Refining a Minibinder Against Azurin

The surface of azurin that this binder covers is a patch of loops and short helices, rich in leucine, methionine, proline and alanine, with a few polar side chains among them. Azurin is a small copper protein that carries electrons in Pseudomonas. All structures and binding effects described here are computed, and none has been measured in a laboratory.

The target sequence is: MRNALILGMLISTGAIANECQVVITSNDQMQYSTKMINLPKSCTELAITLKHVGKLPRLAMGHNLVVVKKSDLDAVAADAVSAGSHNGYLKPNDERVLAHTALLGGGEESTVLLDAKKIDPSADYVFFCSFPGHRSIMQGALNLIP

The starting binder, 73 residues long, is: QQEINFSDAELKAMLPFYSDIIFYLQQIGENGELEDYEMTEEQLKEALKILKRNYKIALRQYLYRKGIITEEQ

Computed backbone of the complex, before any changes:
Amino acid sequence: MRNALILGMLISTGAIANECQVVITSNDQMQYSTKMINLPKSCTELAITLKHVGKLPRLAMGHNLVVVKKSDLDAVAADAVSAGSHNGYLKPNDERVLAHTALLGGGEESTVLLDAKKIDPSADYVFFCSFPGHRSIMQGALNLIP
Amino acid sequence: QQEINFSDAELKAMLPFYSDIIFYLQQIGENGELEDYEMTEEQLKEALKILKRNYKIALRQYLYRKGIITEEQ
Repeated sequence: MRNALILGMLISTGAIANECQVVITSNDQMQYSTKMINLPKSCTELAITLKHVGKLPRLAMGHNLVVVKKSDLDAVAADAVSAGSHNGYLKPNDERVLAHTALLGGGEESTVLLDAKKIDPSADYVFFCSFPGHRSIMQGALNLIP
Repeated sequence: QQEINFSDAELKAMLPFYSDIIFYLQQIGENGELEDYEMTEEQLKEALKILKRNYKIALRQYLYRKGIITEEQ
């Protein structure tokens, strides 16, 4: 019973706090559940979980979540279309991609860790779906907050 | 429902993708192969509807940039 504090300390030293986790859904209408992801300055990592709550297959309505610098969005998105479905619509080893989930079909989920050290406070960052055409609706801001 | 202007490079890559995937899905349906792709006829119809709509959006954006159509069309 008194070892709960020791177990709590072990969990705290290796666990991601609730504020350093976010769950985002995506659906068959090409929508994310949010237009914003907040990264608190206290977080060394952000755990981003994407859930595809639709029913359509990956081939027709695949979703991922890809984090890039805003200035890189257009080039990464174009290269992603060209990379094709066998690469999950991302250029292999694209160093401009700070974090990405797997490409999901309906009913699937994927979690990725975003390393806060990769975020330059003076730049703007976005998240988007790299499935061809989806970023027209499926994108939002990644904000660094106090 | 906001539309985002795609880059020229992205549009060039998207058009053959939509054409190929629409054709491929139509072939799967015509050949009776839906179960191989874990898809129902309703899912195929919905998928084709969405893909064709997105193809038209990309195609209109491309034709506009090439000066073939105007926004009034």

The binder's opening loop lies against azurin's Gly133, Arg135 and Ser136. Its first helix runs from azurin's Ala77 past Val81 and Pro132 to Leu59, and its third helix meets azurin's Leu56 and Met61. Each round makes one or more replacements in the current lead, the best binder so far.

Round 1 tries M14W in the first helix, where the binder's Met14 rests against azurin's Val81 and Pro132. In short, binding is likely worse. The variant has no reliably predicted position on the target, perhaps because a rigid indole ring cannot fit where flexible methionine does.

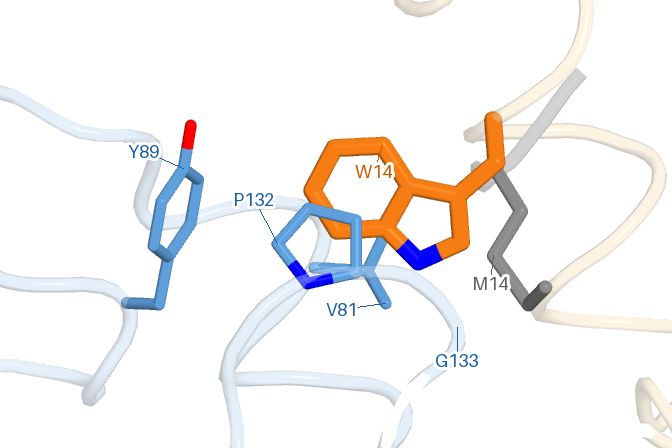
M14W beside azurin's Val81, Tyr89, Pro132 and Gly133, with the old side chain gray, the new one orange and target residues blue. Dashes in these pictures mark polar contacts in a single prediction; the text counts only contacts that most of the models share.

Round 2 makes E46Y in the third helix, at a glutamate that only grazes azurin's Gln29 and Leu56. With E46Y, predicted binding weakens. No dependable binding arrangement emerges, and the glutamate's sparse contacts do not explain why.

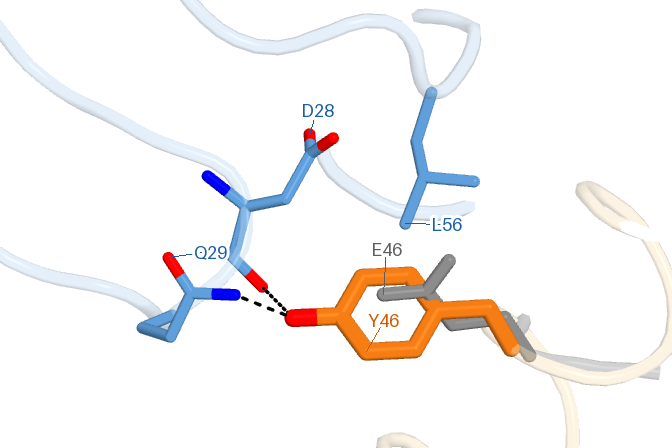
E46Y near azurin's Asp28, Gln29 and Leu56.

Round 3 pairs I21V with L25I in the first helix. The binder's Ile21 lies against azurin's Leu59, which its Leu25 just reaches. Set side by side, the variant and the current lead are predicted to bind about equally. The shorter Val21 nearly lets go of the target leucine while Ile25 settles onto it, so one contact may compensate for the other. The starting design remains the lead.

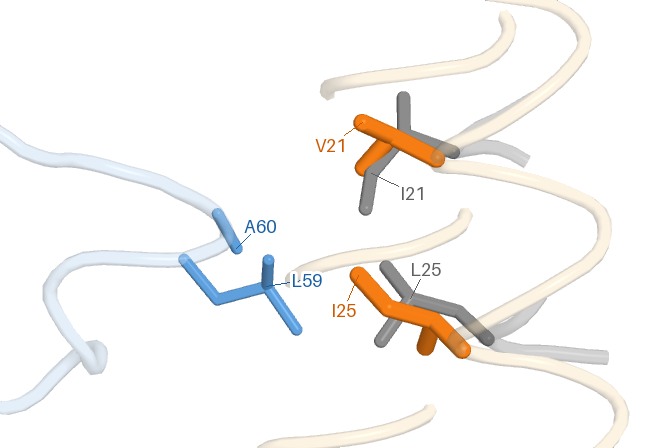
I21V and L25I beside azurin's Leu59 and Ala60.

Round 4 tests E10I. The binder's Glu10, in the first helix, rests on azurin's Ala77 and Ala78 and forms a salt bridge with its Arg135. The replacement is likely detrimental to binding. The binder docks differently, with Ile10 only brushing azurin's Gln31 and Ile137. Isoleucine cannot pair with arginine, and that charge pair probably helps set the original orientation.

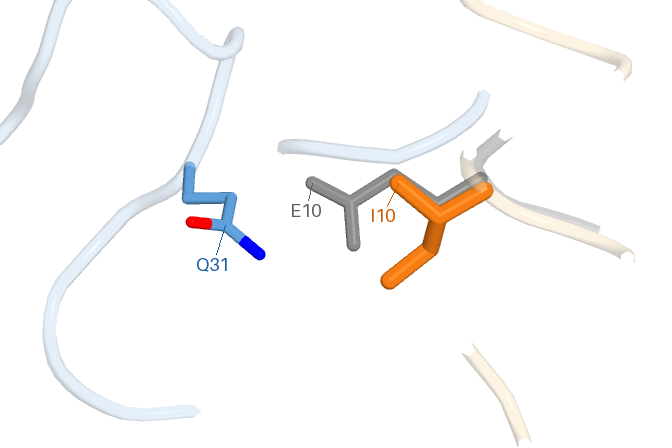
E10I near azurin's Gln31, with the old binder superimposed on the new pose.

Round 5 combines I4L and Y24T. The binder's Ile4, in the opening loop, contacts azurin's Ser136, and its Tyr24, in the first helix, contacts azurin's Leu59. Owing to this pair, the modelled complex weakens. Neither new residue keeps a stable contact, the binder shifts, and its Phe17 leaves azurin's Tyr89. Either replacement could be responsible.

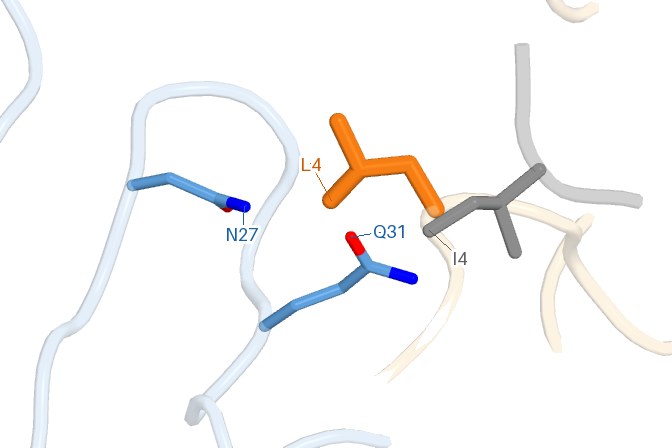
I4L near azurin's Asn27 and Gln31, with the old binder superimposed on the new pose.

Round 6 makes F6S and E10Q. The binder's Phe6, in the opening loop, covers azurin's Gly133, Arg135 and Ser136, while its Glu10 pairs with that same arginine. In brief, binding is likely unchanged, and the lead stays. Ser6 has no lasting contact, and Gln10 lies against azurin's Ile137 in a different docking arrangement. The tie may reflect that alternative fit, so it does not show that the original contacts are idle.

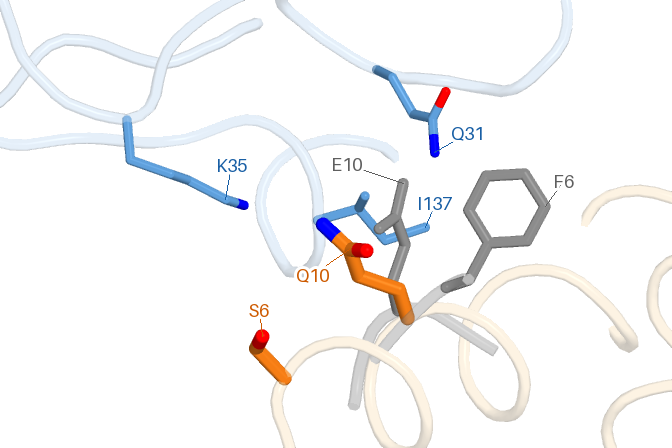
F6S and E10Q with azurin's Gln31, Lys35 and Ile137, the old binder superimposed on the new pose.

Round 7 tries E10K with Y18T. The glutamate supplies the salt bridge, and the binder's Tyr18, further along the first helix, hydrogen-bonds to the backbone of azurin's Pro132. With these replacements, computed binding weakens, and the binder can no longer be placed with confidence. Lysine would face a like charge, and threonine is probably too short for the hydrogen bond, but the two effects cannot be separated.

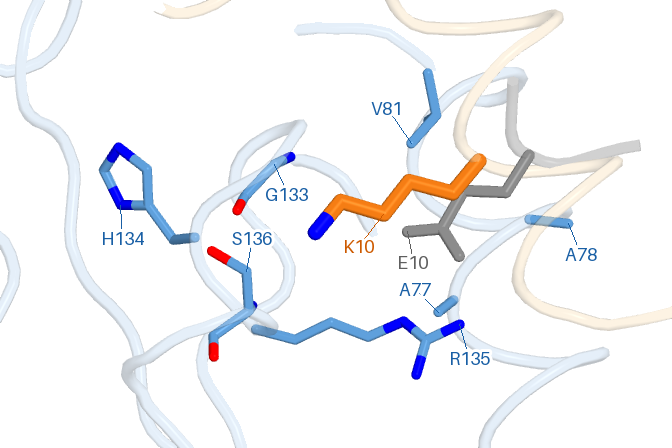
E10K near azurin's Ala77, Ala78 and Arg135, with the variant superimposed on the earlier pose.

Round 8 introduces E3F and E38D, at two loop glutamates with no persistent target contact. Against the current lead, the variant is predicted to bind far more tightly. The binder's Phe3 now lies on azurin's Gly133 and Ser136. Its Gln2 takes over from Ile4 against that serine, and its Tyr18 presses onto azurin's Pro132. Glycine leaves backbone exposed for a flat ring to cover, and the binder's Asp38 still makes no stable contact, so the phenylalanine is the likelier cause, although it is not tested alone. Both replacements carry forward in the new lead.

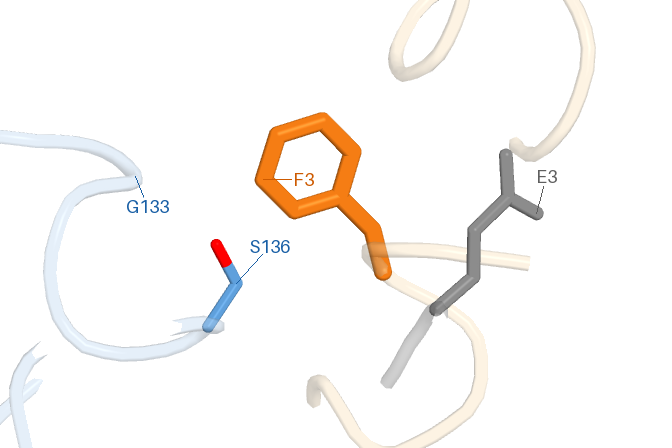
E3F beside azurin's Gly133 and Ser136, with the old binder superimposed on the new pose.

Round 9 makes N54F in the third helix, where the asparagine scarcely reaches azurin's Met30. The short answer is that binding is likely far worse. Phe54 does settle against the methionine, but the binder's Gln2 loses its hydrogen bond and packing with azurin's Ser136, and its Phe3 leaves azurin's Gly133. The local gain appears to carry a cost elsewhere.

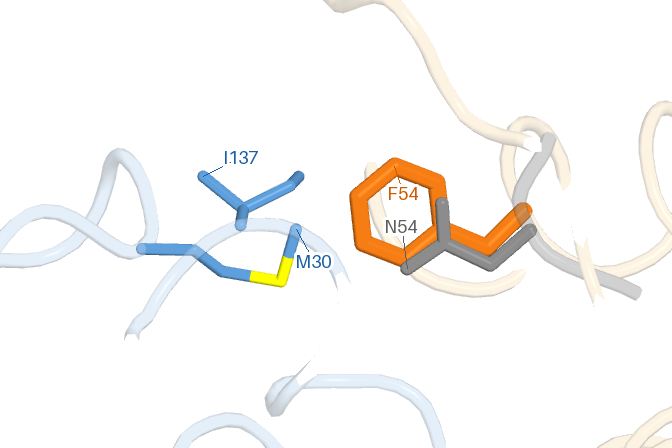
N54F beside azurin's Met30 and Ile137.

Round 10 pairs L25I with L51M, the latter in the third helix. Both leucines skim azurin's Ala60, and the first also skims its Leu59. The pair is likely harmful to binding relative to the current lead. The new side chains make the same faint contacts, while the binder's Ala47 parts from azurin's Leu56. Altered packing between the helices is a possible cause.

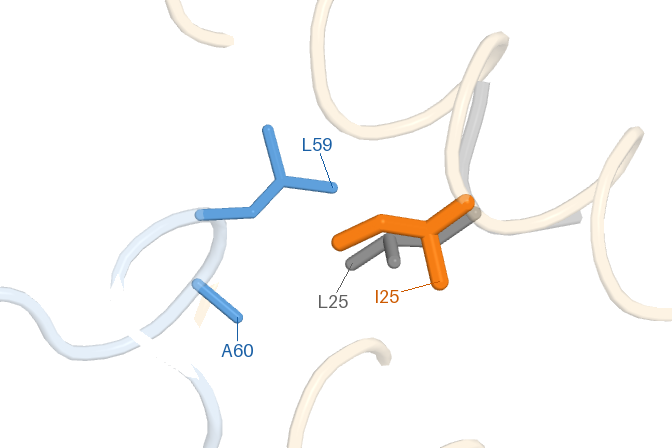
L25I beside azurin's Leu59 and Ala60.

Round 11 tests F17Q in the first helix, where the lead's phenylalanine leans on azurin's Tyr89. Owing to F17Q, the predicted complex strengthens. Gln17 hydrogen-bonds to the backbone of azurin's Val81 and lies against its Pro132, and the binder's Leu25 closes onto azurin's Leu59. The amide probably suits this spot because it satisfies a backbone polar group, which a phenyl ring cannot. F17Q joins E3F and E38D in the current lead.

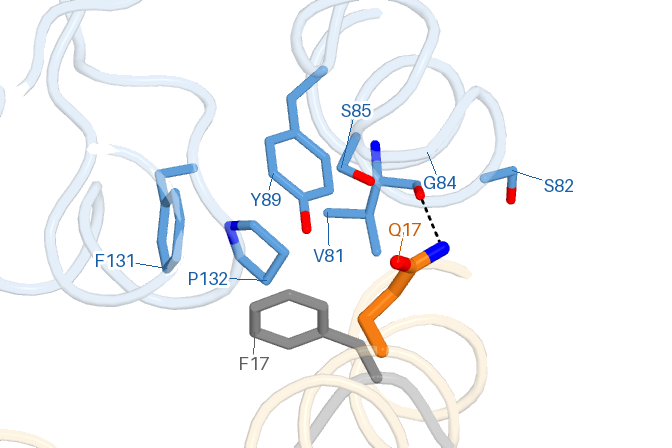
F17Q among azurin's Val81, Tyr89, Phe131 and Pro132.

Round 12 combines Q2M with N54F. The binder's Gln2 hydrogen-bonds to azurin's Ser136, and its Asn54 lightly touches azurin's Met30. With both replacements, binding is expected to weaken. Met2 only grazes the serine, while Phe54 again meets the target methionine. Losing the hydrogen bond may contribute, but this round alone cannot divide the blame.

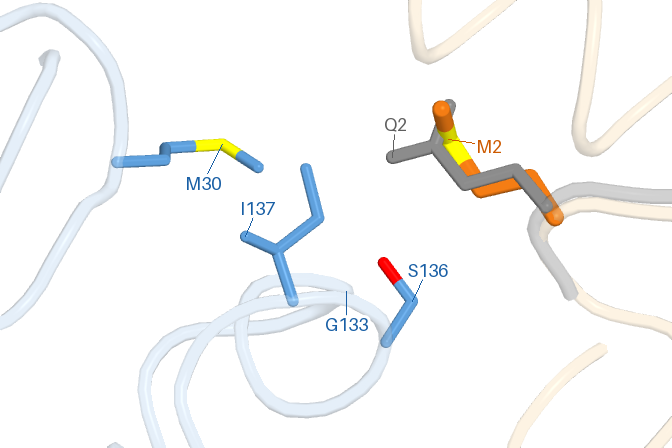
Q2M near azurin's Met30, Gly133, Ser136 and Ile137.

Round 13 applies N54F alone to the current lead, again replacing the asparagine at the fringe of azurin's Met30. Compared with the lead, the variant is predicted to bind far more weakly. The ring contacts azurin's Met30 and Gly133. Since the binder's opening loop already covers that glycine, the ring may be crowding an occupied part of the surface.

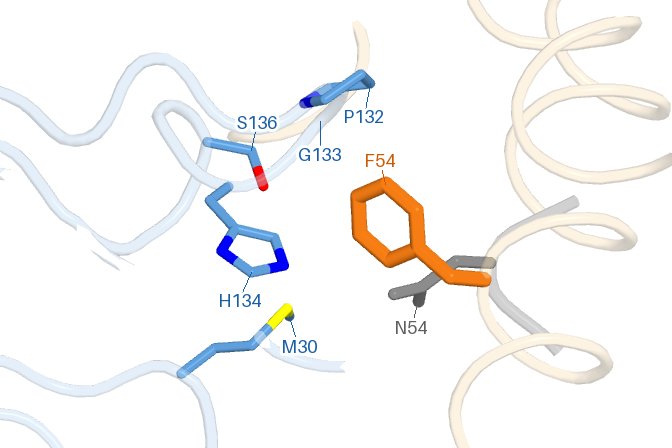
N54F near azurin's Met30, Pro132, Gly133 and Ser136.

Round 14 makes E10V and L51I. The binder's Glu10 engages azurin's Ala77, Ala78 and Arg135, and its Leu51 now rests on azurin's Ala60. The combination is likely detrimental to binding. The binder shifts, leaving Val10 with glancing contacts to azurin's Gln31 and Ile137. Its Ile51 moves to azurin's Leu56, and its Met39 reaches azurin's Leu59. The resemblance to E10I suggests that the lost salt bridge matters, though L51I may share the cost.

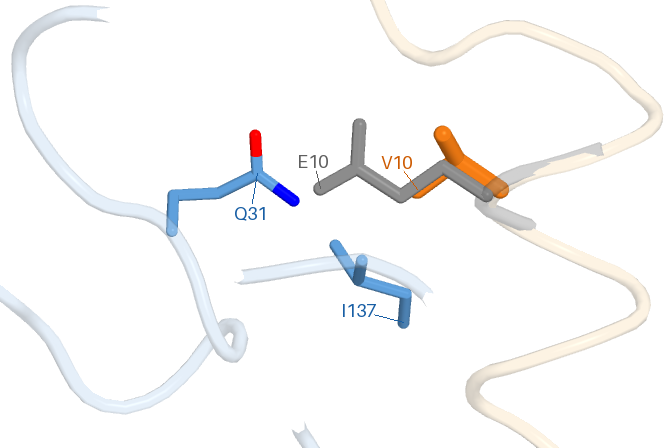
E10V near azurin's Gln31 and Ile137, with the old binder superimposed on the new pose.

Round 15 tries I21Q, at the isoleucine that sits against azurin's Leu59. Put briefly, binding is likely much worse. Gln21 merely brushes azurin's Leu59, Tyr89 and Phe131. Unlike the binder's Gln17, it finds no hydrogen bond to the target, so it probably gives up hydrophobic packing for nothing in return.

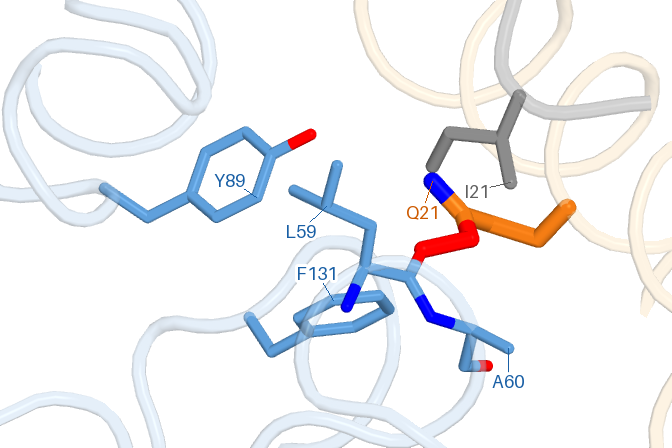
I21Q among azurin's Leu59, Ala60, Tyr89 and Phe131.

Round 16 makes L25A, one helical turn along, where the leucine also contacts azurin's Leu59. With L25A, modelled binding declines. Ala25 retains only a faint touch on azurin's Ala60. The binder's Ile21 gains contact with azurin's Pro132, and its Ile28 and Tyr37 with azurin's Pro57, but these apparently do not make up for the missing leucine.

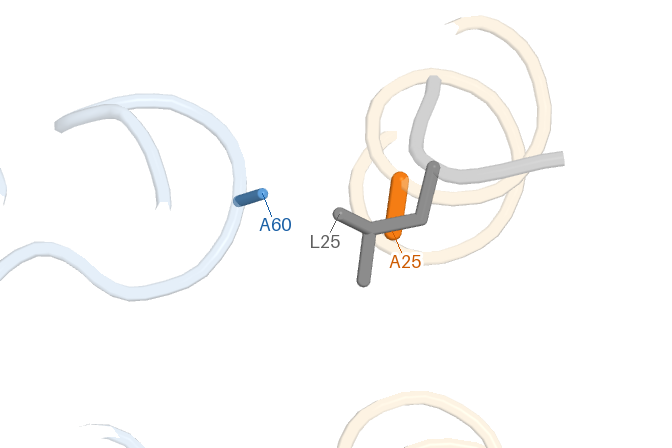
L25A beside azurin's Ala60, with the old binder superimposed on the new pose.

Round 17 pairs S7K, in the opening loop, with N54L. The serine hardly reaches azurin's Ala78, and the asparagine is similarly placed at its Met30. Relative to the current lead, the variant is expected to bind more weakly. Lys7 lies against azurin's Arg135, and Leu54 against the methionine. The binder shifts, bringing its Gln2 and Ile4 onto azurin's Ile137 and its Glu46 onto azurin's Leu56. Repulsion between lysine and arginine, another hydrophobic residue at position 54, or both may explain the loss.

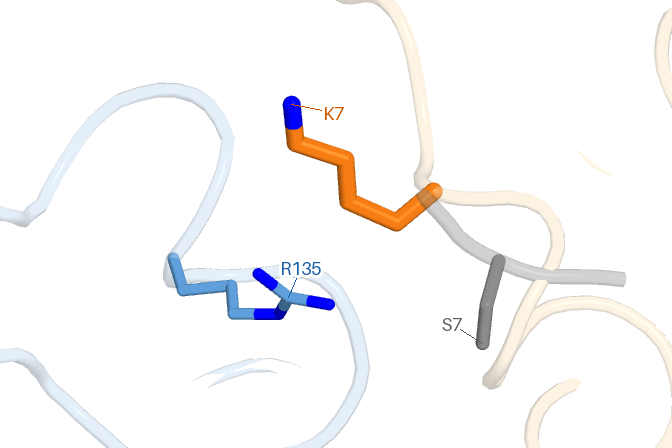
S7K beside azurin's Arg135, with the old binder superimposed on the new pose.

Round 18 combines E10Y and A47M. The binder's Glu10 holds the salt bridge to azurin's Arg135, and its Ala47, in the third helix, sits on azurin's Leu56. Together the replacements are likely very damaging to binding. Tyr10 spreads over azurin's Ala77, Ala78, Val81 and Arg135 and hydrogen-bonds to the backbone of its Gly133, while Met47 spans azurin's Leu56 and Met61. The binder shifts and makes further contacts, including a hydrogen bond from its Ser7 to azurin's Asp74. However, the salt bridge is gone, and the binder's Leu25 leaves azurin's Leu59. The added bulk may push the helices out of their better fit.

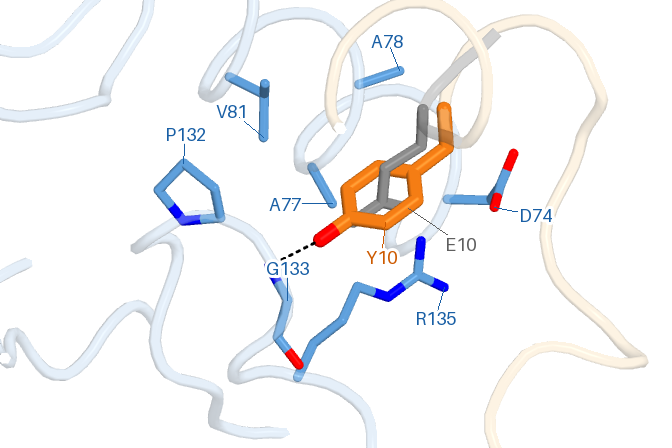
E10Y among azurin's Ala77, Ala78, Val81, Gly133 and Arg135.

The best design overall is the lead from round 11, carrying E3F, F17Q and E38D. It is predicted to bind far better than the starting design, and its interface is modelled with confidence.

Its sequence is: QQFINFSDAELKAMLPQYSDIIFYLQQIGENGELEDYDMTEEQLKEALKILKRNYKIALRQYLYRKGIITEEQ

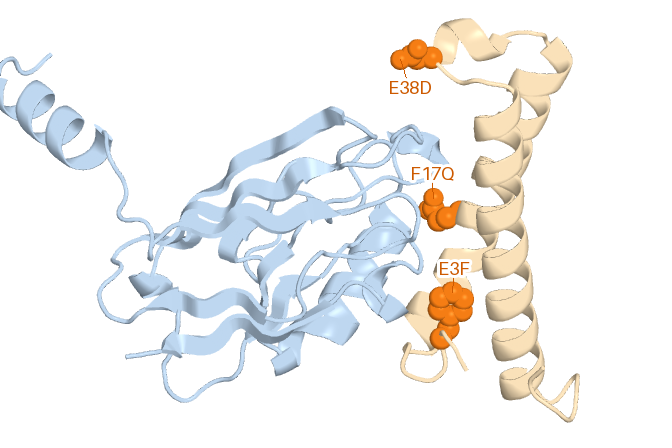
The whole final complex, with azurin pale blue, the binder pale orange and the side chains from E3F, F17Q and E38D as orange spheres.

The predictions favor a binder whose opening loop covers azurin's Gly133 and Ser136 with aromatic rings at positions 3 and 6, with glutamine at position 2 bonding to the serine. In the first helix, they favor glutamate at position 10 opposite azurin's Arg135, and alanine at 13 and flexible methionine at 14 over azurin's Val81. The binder's Gln17 and Tyr18 supply hydrogen bonds to the target backbone, and its positions 21 and 25 call for branched hydrophobic side chains around azurin's Leu59. The binder's Met39, Gln43, Ala47, Ile50 and Leu51 complete the interface across azurin's Leu56, Pro57, Ala60 and Met61.

The predictions disfavor tryptophan at binder position 14, glutamine at 21, alanine at 25, tyrosine at 46, and hydrophobic replacements at 10 and 54, above all phenylalanine at 54. Several variants add contacts and still fare worse, so the favored approach is to extend the interface while preserving the salt bridge, the hydrogen bonds and the hydrophobic packing already in place.